The target was the copper chaperone CopZ from Globicatella: MKKEFAIEGMGCQHCVHSIEKALTELAGVHHVDVSLEKNNAVIEYDESLLTEKDLQATVDEAGYDLIV

The starting binder was an antibody Fv: VH: QVQLVQSGAEVAKPGTSVKLSCKASGYDFTSNRIQWVKQRPGQGLEWIGTIYRNSGRTGYAQKFQGKATLTADKSSKTVYMHLSSLASEDSAVYYCARKDLTGGQSKVYWGQGTSVTVSS VL: DIVMTQSHLSMSTSLGDPVSITCKASQDVSNALAWYQQKPGQSPRRLIYSASIRNIGVPDRFTGSGAGTDFTFTISSVQAEDLAVYYCQQYIPESYTFGGGTKLEIK

The predicted pose of the binder on its target:
């Protein structure tokens, strides 16, 4: 499943890397594209393994807000 | 309905410590991060620090390192702030705040504040 | 820590007039900037986040603009209930520092 999510709290390109790393390490995530300019992430993931709440919790632990 | 409930007012002597609490009441927030903010009478808002309730990870403003210690009790949905070596400048209202991200919106909820008075 | 500076401690204005409050960050925060309103005796209320996005229920007269280090909060037509102190806040993890506040007084 591929879905776009808004992200709040990104202030720099390091923020992008931190979010992409956290999501990519999550089992069931296939592809992540985080954009500072668009304030979003496009995430491809296995919805049989992960919920949107799981994605949100992962981004939250990295210090940012994924809006669902 | 109040979503964050803070502990009651404190009166303390200089050189002692106090432990303040902030509990999620009847509401399940989507963010595990709790912010703590200080406001002295007639003064502005000062960010103290953040606690990640699930991991216990913390971050503090430089001014508050060594002064404030944040802890969490995940089972009771309560976070605590310990203030050490109290002095007159620690007299303030202390707020906790948390985000809710559901419904496609970012919302911030504040506790009612806890007044701490340090008197000799 | 990122220092947020609001150059005016207070501003005085008349009902119906526009007012703008400025905020400067000590380093680039992109759009990770919020504006808070605090009325006497109340907890703070966030009006604007991501520099320019109004929270639900915030009237259209409140706007925010800017990016990077220079930010502006504007009330297009000041009303009596706008008597408050206004704070900017940057929120790049793990620092969530506030500006010193600007008190809006209504003549």
């Amino acid at each position: 499943m591929k879905k776009e999510f808004a992200i709040e709290g990104m202030g720099c390109q390091h923020c992008v890397h931190s979010i992409e790393k956290a999501l990519t390490e999550l089992a069931g995530v296939h592809h992540v594209d985080v954009s500072l300019e668009k304030n979003n992430a496009v995430i491809e993931y296995d919805e049989s393994l992960l919920t949107e709440k799981d994605l949100q919790a992962t981004v939250d632990e990295a210090g940012y807000d994924l809006i669902v | 309905q109040v979503q964050l409930v803070q502990s009651g007012a404190e009166v303390a002597k200089p050189g002692t410590s106090v432990k303040l609490s902030c509990k999620a009441s009847g509401y399940d927030f989507t963010s595990n991060r709790i912010q703590w903010v200080k406001q002295r009478p007639g003064q502005g808002l000062e960010w103290i620090g953040t606690i990640y309730r699930n991991s216990g990870r913390t971050g503090y403003a430089q001014k508050f390192q060594g002064k404030a210690t944040l802890t969490a009790d995940k089972s009771s949905k309560t976070v605590y702030m310990h203030l050490s070596s109290l002095a007159s400048e620690d007299s303030a209202v202390y707020y906790c705040a948390r985000k809710d991200l559901t419904g496609g919106q970012s919302k911030v909820y504040w506790g009612q504040g806890t007044s701490v008075t340090v008197s000799s | 820590d990122i220092v947020m500076t609001q150059s005016h401690l207070s501003m005085s204005t008349s009902l119906g007039d526009p007012v703008s409050i400025t905020c400067k960050a000590s380093q680039d925060v992109s759009n990770a900037l919020a504006w808070y309103q605090q009325k006497p005796g109340q907890s703070p209320r966030r009006l604007i986040y991501s520099a320019s996005i109004r929270n639900i229920g915030v009237p259209d007269r409140f706007t925010g603009s800017g990016a990077g280090t220079d930010f502006t909060f504007t009330i297009s037509s000041v009303q009596a209930e706008d008597l408050a102190v206004y704070y900017c806040q940057q929120y790049i993890p793990e620092s969530y520092t506030f500006g010193g506040g600007t008190k809006l007084e209504i003549k």

The site comprised helical residues around Asp60 and Glu61, strand residues including Glu8 and Gly63 to Ile67, and the loop at Gly9 to Gly11. Binder residues are marked HC (heavy chain) or LC (light chain) and numbered sequentially along each chain; unmarked residues belong to CopZ. All structures and outcomes were computed, not measured in an assay.

The first step changed HC Ser106 to Gly and LC Ile92 to Asp. The serine had hydrogen-bonded to Glu8, and the isoleucine had rested against Gly11. The pair was predicted to be deleterious. Both contacts disappeared, as did a salt bridge from HC Arg57 to Glu61, and the aspartate only grazed Cys12 and Cys15. A carboxylate may have been a poor substitute for nonpolar packing.

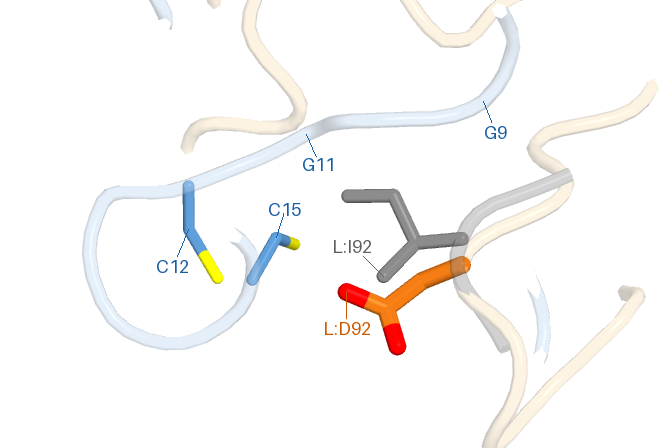
LC Ile92 to Asp is shown near Gly9, Gly11, Cys12 and Cys15, with the old side chain gray, the new orange and the target blue. Only one of the repeated predictions is pictured each time, with dashes for its possible hydrogen bonds; the text goes by what most predictions agree on, which may be fewer bonds.

HC Thr30 to Glu was next paired with HC Arg33 to Trp. The threonine had only brushed Gln56, whereas the arginine had formed salt bridges with Asp60 and Asp65 and hydrogen bonds to the backbone of Asp60, Gly63 and Tyr64. The variant ranked far worse. It could not be placed reliably on CopZ, plausibly because tryptophan cannot reproduce that charged network.

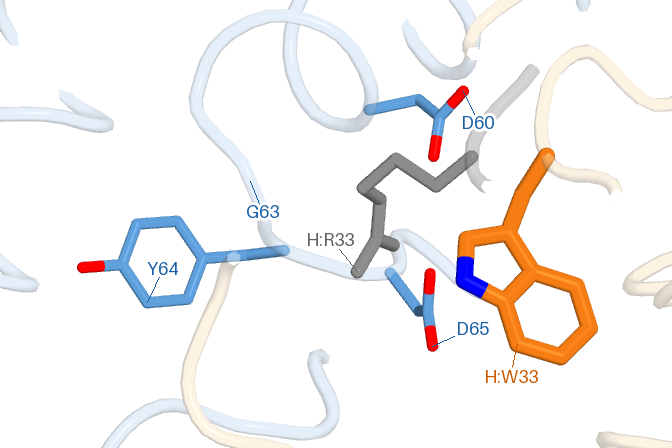
HC Arg33 to Trp is shown with Asp60, Gly63, Tyr64 and Asp65.

HC Arg33 to Tyr replaced the same arginine, while LC Tyr91 to Phe altered a ring lying against Glu8 and Gly9. This step was predicted to impair binding severely. No dependable pose emerged, so losing the positive charge between two aspartates was only a likely explanation.

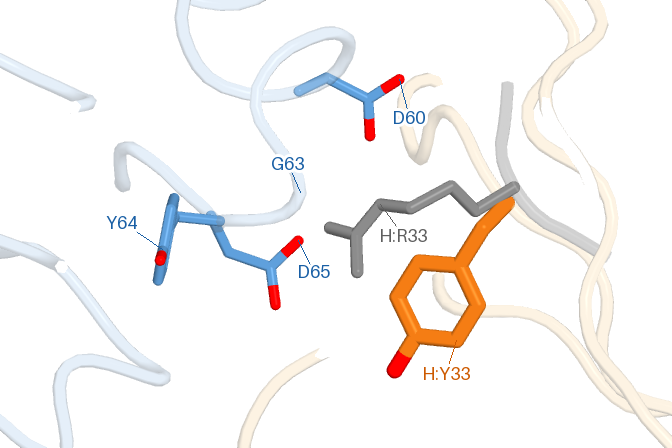
HC Arg33 to Tyr is overlaid on the earlier pose beside Asp60, Gly63, Tyr64 and Asp65.

LC Tyr91 to Phe was then combined with HC Leu101 to Tyr, where the leucine had packed against Gln56, Asp65 and Ile67. The combination was expected to hurt. The new tyrosine kept those contacts and hydrogen-bonded to Asp65, but the phenylalanine left Glu8 and scarcely reached Gly9, a loss that perhaps outweighed the gain.

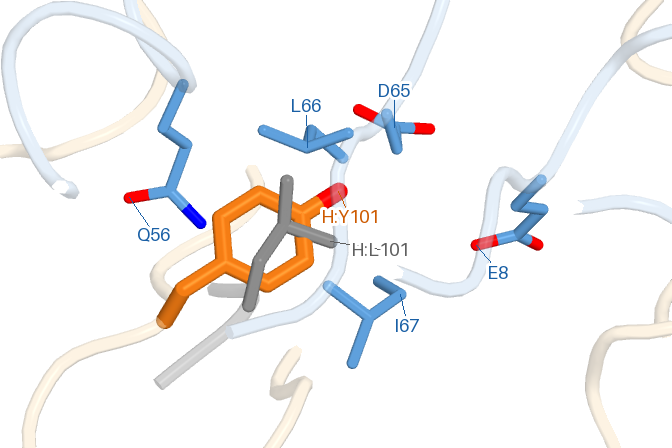
HC Leu101 to Tyr is shown among Gln56, Asp65, Leu66 and Ile67.

HC Leu101 to Asn revisited that leucine, alongside LC Val29 to Ile at a position grazing Gly11. This variant ranked better and became the baseline. The asparagine packed against Asp65 and Ile67, hydrogen-bonded to Asp65, and used its backbone to bond with Gln56 and Val68. HC Thr102 and HC Gly103 also engaged Val68, and LC Ser50 bonded to Asn39. Since the isoleucine remained peripheral, a better-seated CDR-H3 seemed the likelier cause.

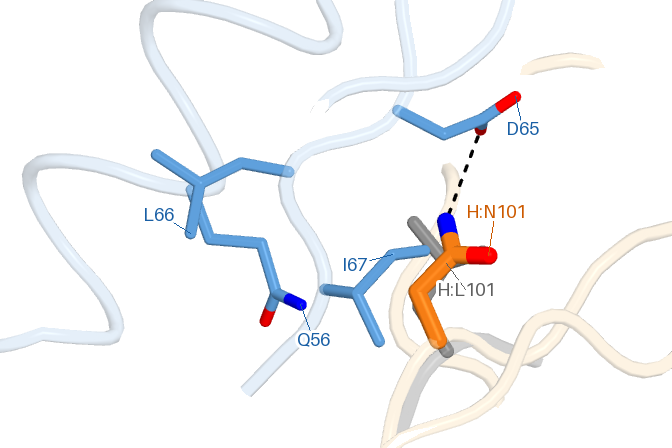
HC Leu101 to Asn is shown among Gln56, Asp65, Leu66 and Ile67.

In CDR-H2, HC Tyr52 to Gln accompanied HC Arg57 to Lys. The ring had covered Glu61 and Gly63, and the arginine had bonded to the Glu61 backbone. The prediction was strongly deleterious. Glutamine bonded to the backbone of Asp60 and Glu61 but left Gly63, lysine hardly reached Glu61, and HC Arg33 lost its bond to Gly63. New polar contacts apparently could not make up for these losses.

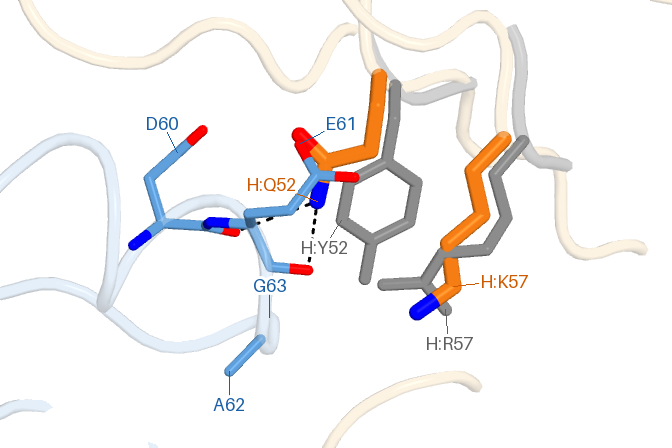
HC Tyr52 to Gln and HC Arg57 to Lys are shown with Asp60 through Gly63.

HC Ser106 to Phe and LC Asp28 to His changed residues that lightly touched Ile67 and Gly11, respectively. The design ranked worse than the baseline. Although the phenylalanine packed against Ile67, HC Asn101 lost its Gln56 bond and Asp65 packing, suggesting that the bulky ring disturbed its own loop.

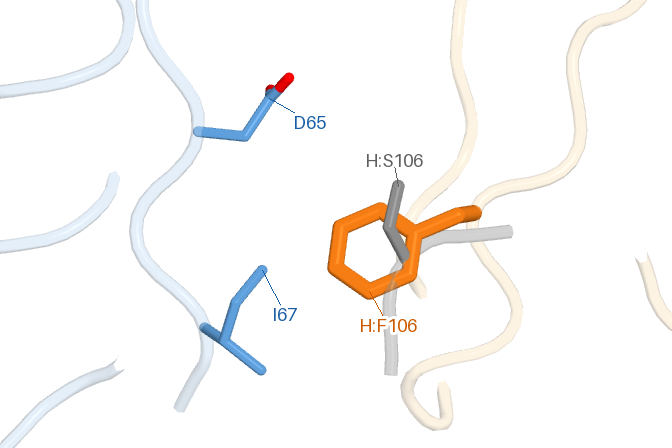
HC Ser106 to Phe is shown beside Asp65 and Ile67.

The next step made LC Pro93 to Leu and LC Tyr96 to Phe. The proline had sat against Gly63 and Tyr64, with the tyrosine just reaching Gly63. Together they were expected to hurt greatly. The leucine shifted to glancing contact with Cys12 and Cys15, and the phenylalanine found no stable partner. CDR-L3 had probably lost its fit to this patch.

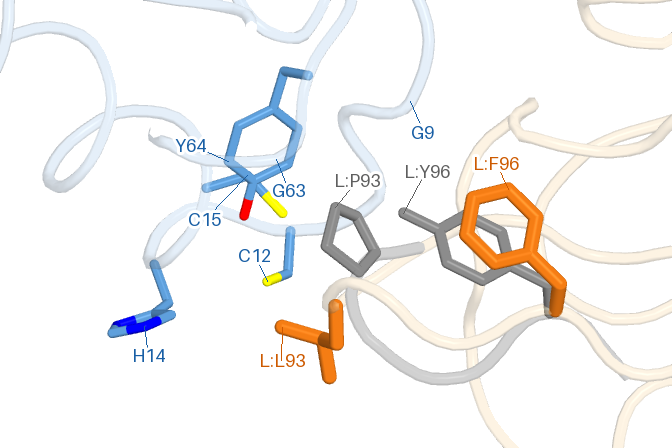
LC Pro93 to Leu and LC Tyr96 to Phe are shown near Cys12, Cys15, Gly63 and Tyr64.

HC Tyr52 to Asn replaced the ring over Glu61 and Gly63, and HC Thr102 to Glu changed a residue against Val68. The mutations were predicted to impair binding. Glutamate retained the Val68 contact, while asparagine exchanged packing for a hydrogen bond to Glu61, again suggesting that this surface suited a ring better than an amide.

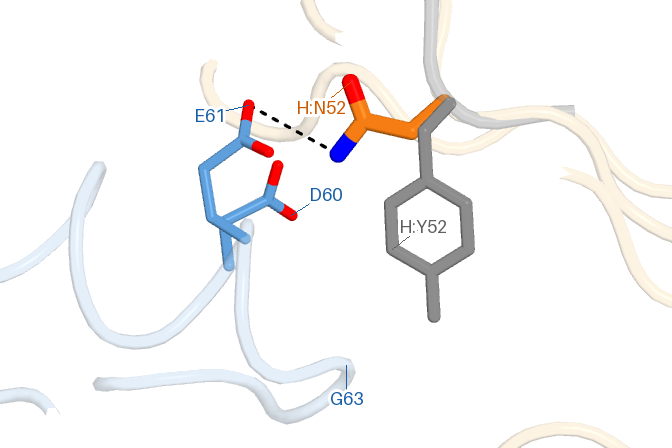
HC Tyr52 to Asn is shown with Asp60, Glu61 and Gly63.

HC Ser55 to Leu came with LC Tyr49 to Phe. The serine had hydrogen-bonded to Glu61, and the framework tyrosine had leaned on Glu8. This pair ranked far worse. Both replacements packed against the same acids, and Glu8 even gained salt bridges, although bonds to Asn39 and the Asp60 backbone were lost elsewhere. Removing hydroxyls beside carboxylates may have been costly, but the contacts did not explain so large an effect.

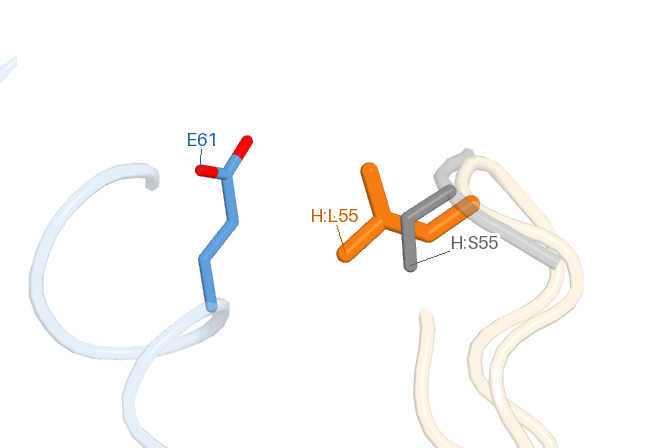
HC Ser55 to Leu is shown beside Glu61.

HC Lys99 to Arg and LC Glu94 to Asp both conserved charge. The lysine had packed and formed a salt bridge with Asp65; the glutamate had no persistent contact. The step was predicted to be beneficial, and both mutations entered the baseline. Arginine kept the salt bridge and aspartate stayed unengaged, so the contacts gave no clear reason, though a guanidinium group may pair better with Asp65.

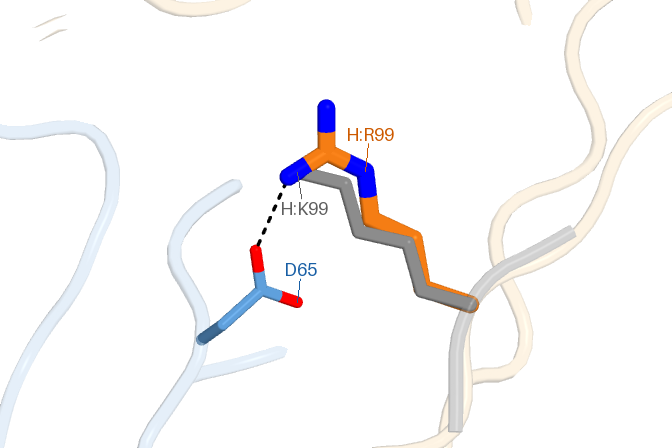
HC Lys99 to Arg is shown beside Asp65.

LC Ala32 to Val and LC Pro93 to Val followed, the alanine having touched Gly9 and the proline Gly63 and Tyr64. The result ranked worse. Both valines preserved these contacts, and LC Val32 added Met10, but CDR-H1 bonding around Asp60 was rearranged and LC Ser50 released Asn39. The branched side chains may have shifted the binder's seating.

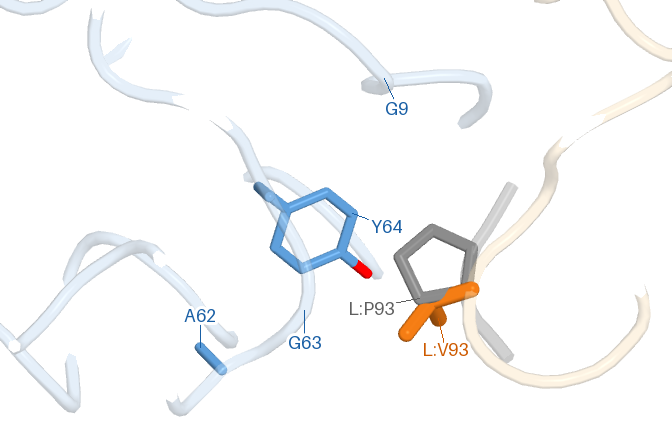
LC Pro93 to Val is shown with Gly9, Ala62, Gly63 and Tyr64.

In CDR-L2, LC Ser50 to Gly was joined by LC Asn55 to Leu. The serine had hydrogen-bonded to Glu8 and Asn39, while the asparagine had no lasting partner. Predicted to improve binding, this variant became the baseline. Glycine merely skimmed Glu8 and leucine stayed clear of CopZ, but HC Ser106 and LC Tyr49 now packed against Ile67. Removing a side chain may have let neighbouring residues settle closer.

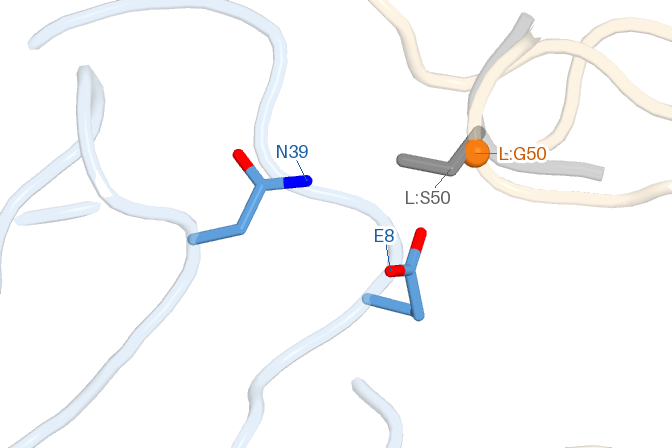
LC Ser50 to Gly is shown near Glu8 and Asn39.

HC Ser55 to Arg and LC Pro93 to His altered the serine bonded to Glu61 and the proline on Gly63 and Tyr64. The predicted effect was neutral, and the baseline stood. Histidine kept the packing and bonded to the backbone of Gly9 and Ala62, while arginine scarcely met Glu61 and LC Ala32 left Gly9. Gains and losses possibly cancelled.

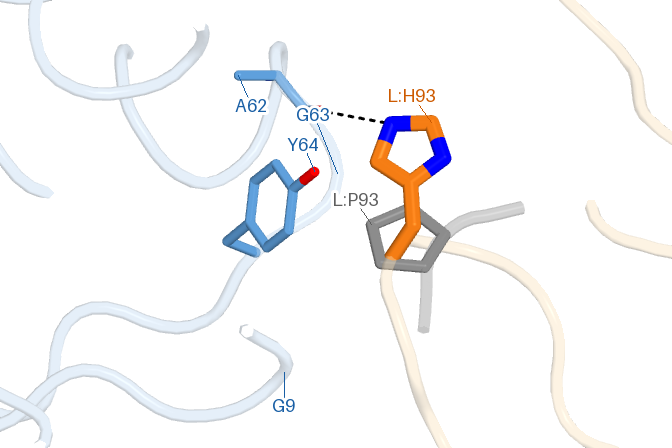
LC Pro93 to His is shown with Gly9, Ala62, Gly63 and Tyr64.

HC Arg33 to His and HC Arg57 to Lys replaced the arginine bridging Asp60 and Asp65 and the one bonded to the Glu61 backbone. The design ranked far worse. Lysine preserved its bond, but histidine reached only Asp60, and Ile67 lost packing elsewhere. The shorter, largely uncharged ring probably could not span both aspartates.

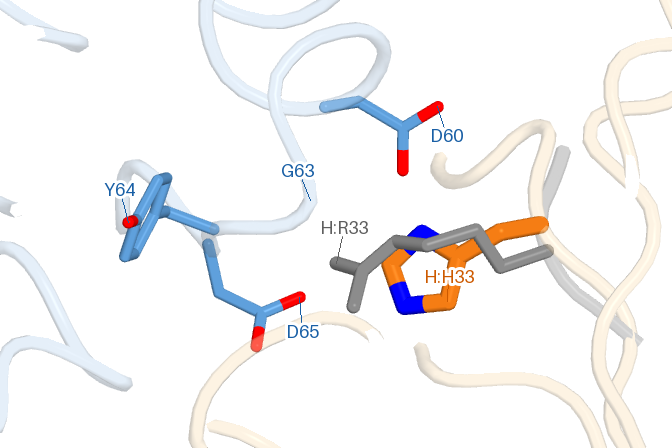
HC Arg33 to His is shown with Asp60, Gly63, Tyr64 and Asp65.

LC Asp94 to Glu, a reversion, was tried with LC Tyr96 to Phe; both old residues had grazed Gly63. The step was expected neither to help nor to hurt and was not retained. Neither replacement held a steady contact, suggesting tolerant positions and pointing to LC Pro93 to Leu as the likelier source of the earlier penalty.

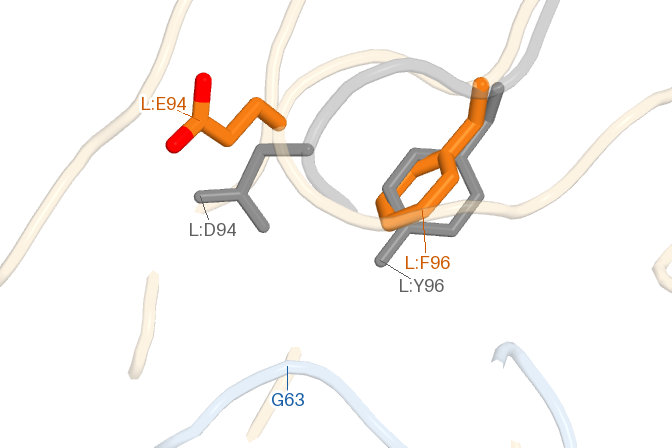
LC Asp94 to Glu and LC Tyr96 to Phe are shown near Gly63.

HC Thr102 to Glu returned with LC Ile53 to Thr, at positions that had packed against Val68 and brushed Glu8, respectively. The variant ranked level with the baseline and was set aside. Glutamate kept Val68 and gained a salt bridge to Lys53, while the new threonine made no stable contact. The cost of desolvating the charges may have offset the bridge.

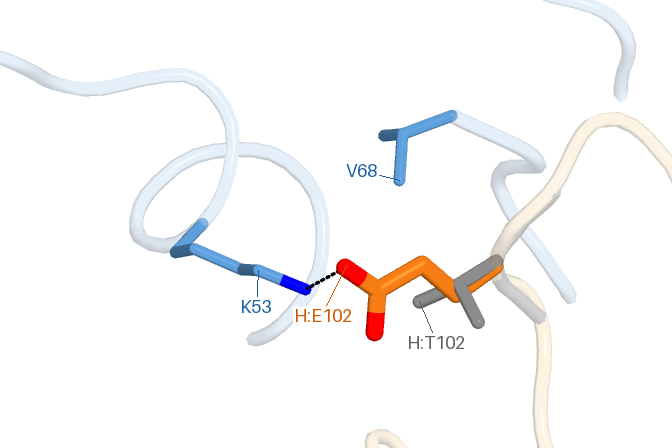
HC Thr102 to Glu is shown with Lys53 and Val68.

The best design carried HC Lys99 to Arg, HC Leu101 to Asn, LC Val29 to Ile, LC Ser50 to Gly, LC Asn55 to Leu and LC Glu94 to Asp. It ranked far better than the start, with a confidently predicted interface.

Its sequence was: VH: QVQLVQSGAEVAKPGTSVKLSCKASGYDFTSNRIQWVKQRPGQGLEWIGTIYRNSGRTGYAQKFQGKATLTADKSSKTVYMHLSSLASEDSAVYYCARRDNTGGQSKVYWGQGTSVTVSS VL: DIVMTQSHLSMSTSLGDPVSITCKASQDISNALAWYQQKPGQSPRRLIYGASIRLIGVPDRFTGSGAGTDFTFTISSVQAEDLAVYYCQQYIPDSYTFGGGTKLEIK

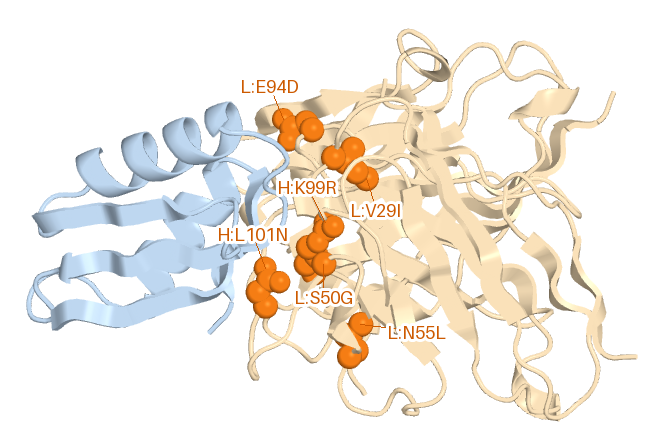
The whole complex is shown with CopZ pale blue, the binder pale orange and the mutated side chains as orange spheres.

Overall, the predictions favored a binder that met the acidic face of CopZ with arginines: HC Arg33 spanning Asp60 and Asp65, HC Arg99 at Asp65, and HC Arg57 at the Glu61 backbone. They also favored the aromatic HC Tyr52 over Gly63 and the compact, polar HC Asn101 in a loop bonded to the Val68 backbone. On the light chain, the preferred arrangement kept LC Tyr49 and LC Tyr91 at Glu8, nonpolar LC Ile92 on Gly11, LC Pro93 against Gly63 and Tyr64, and small residues at LC positions 32 and 50. Because mutations came in pairs, these individual preferences remained inferences. The predictions disfavored variants that replaced HC Arg33, put an amide at HC position 52, added bulk at HC positions 101 or 106, or traded hydroxyls for nonpolar groups beside the target's glutamates, even when new contacts appeared.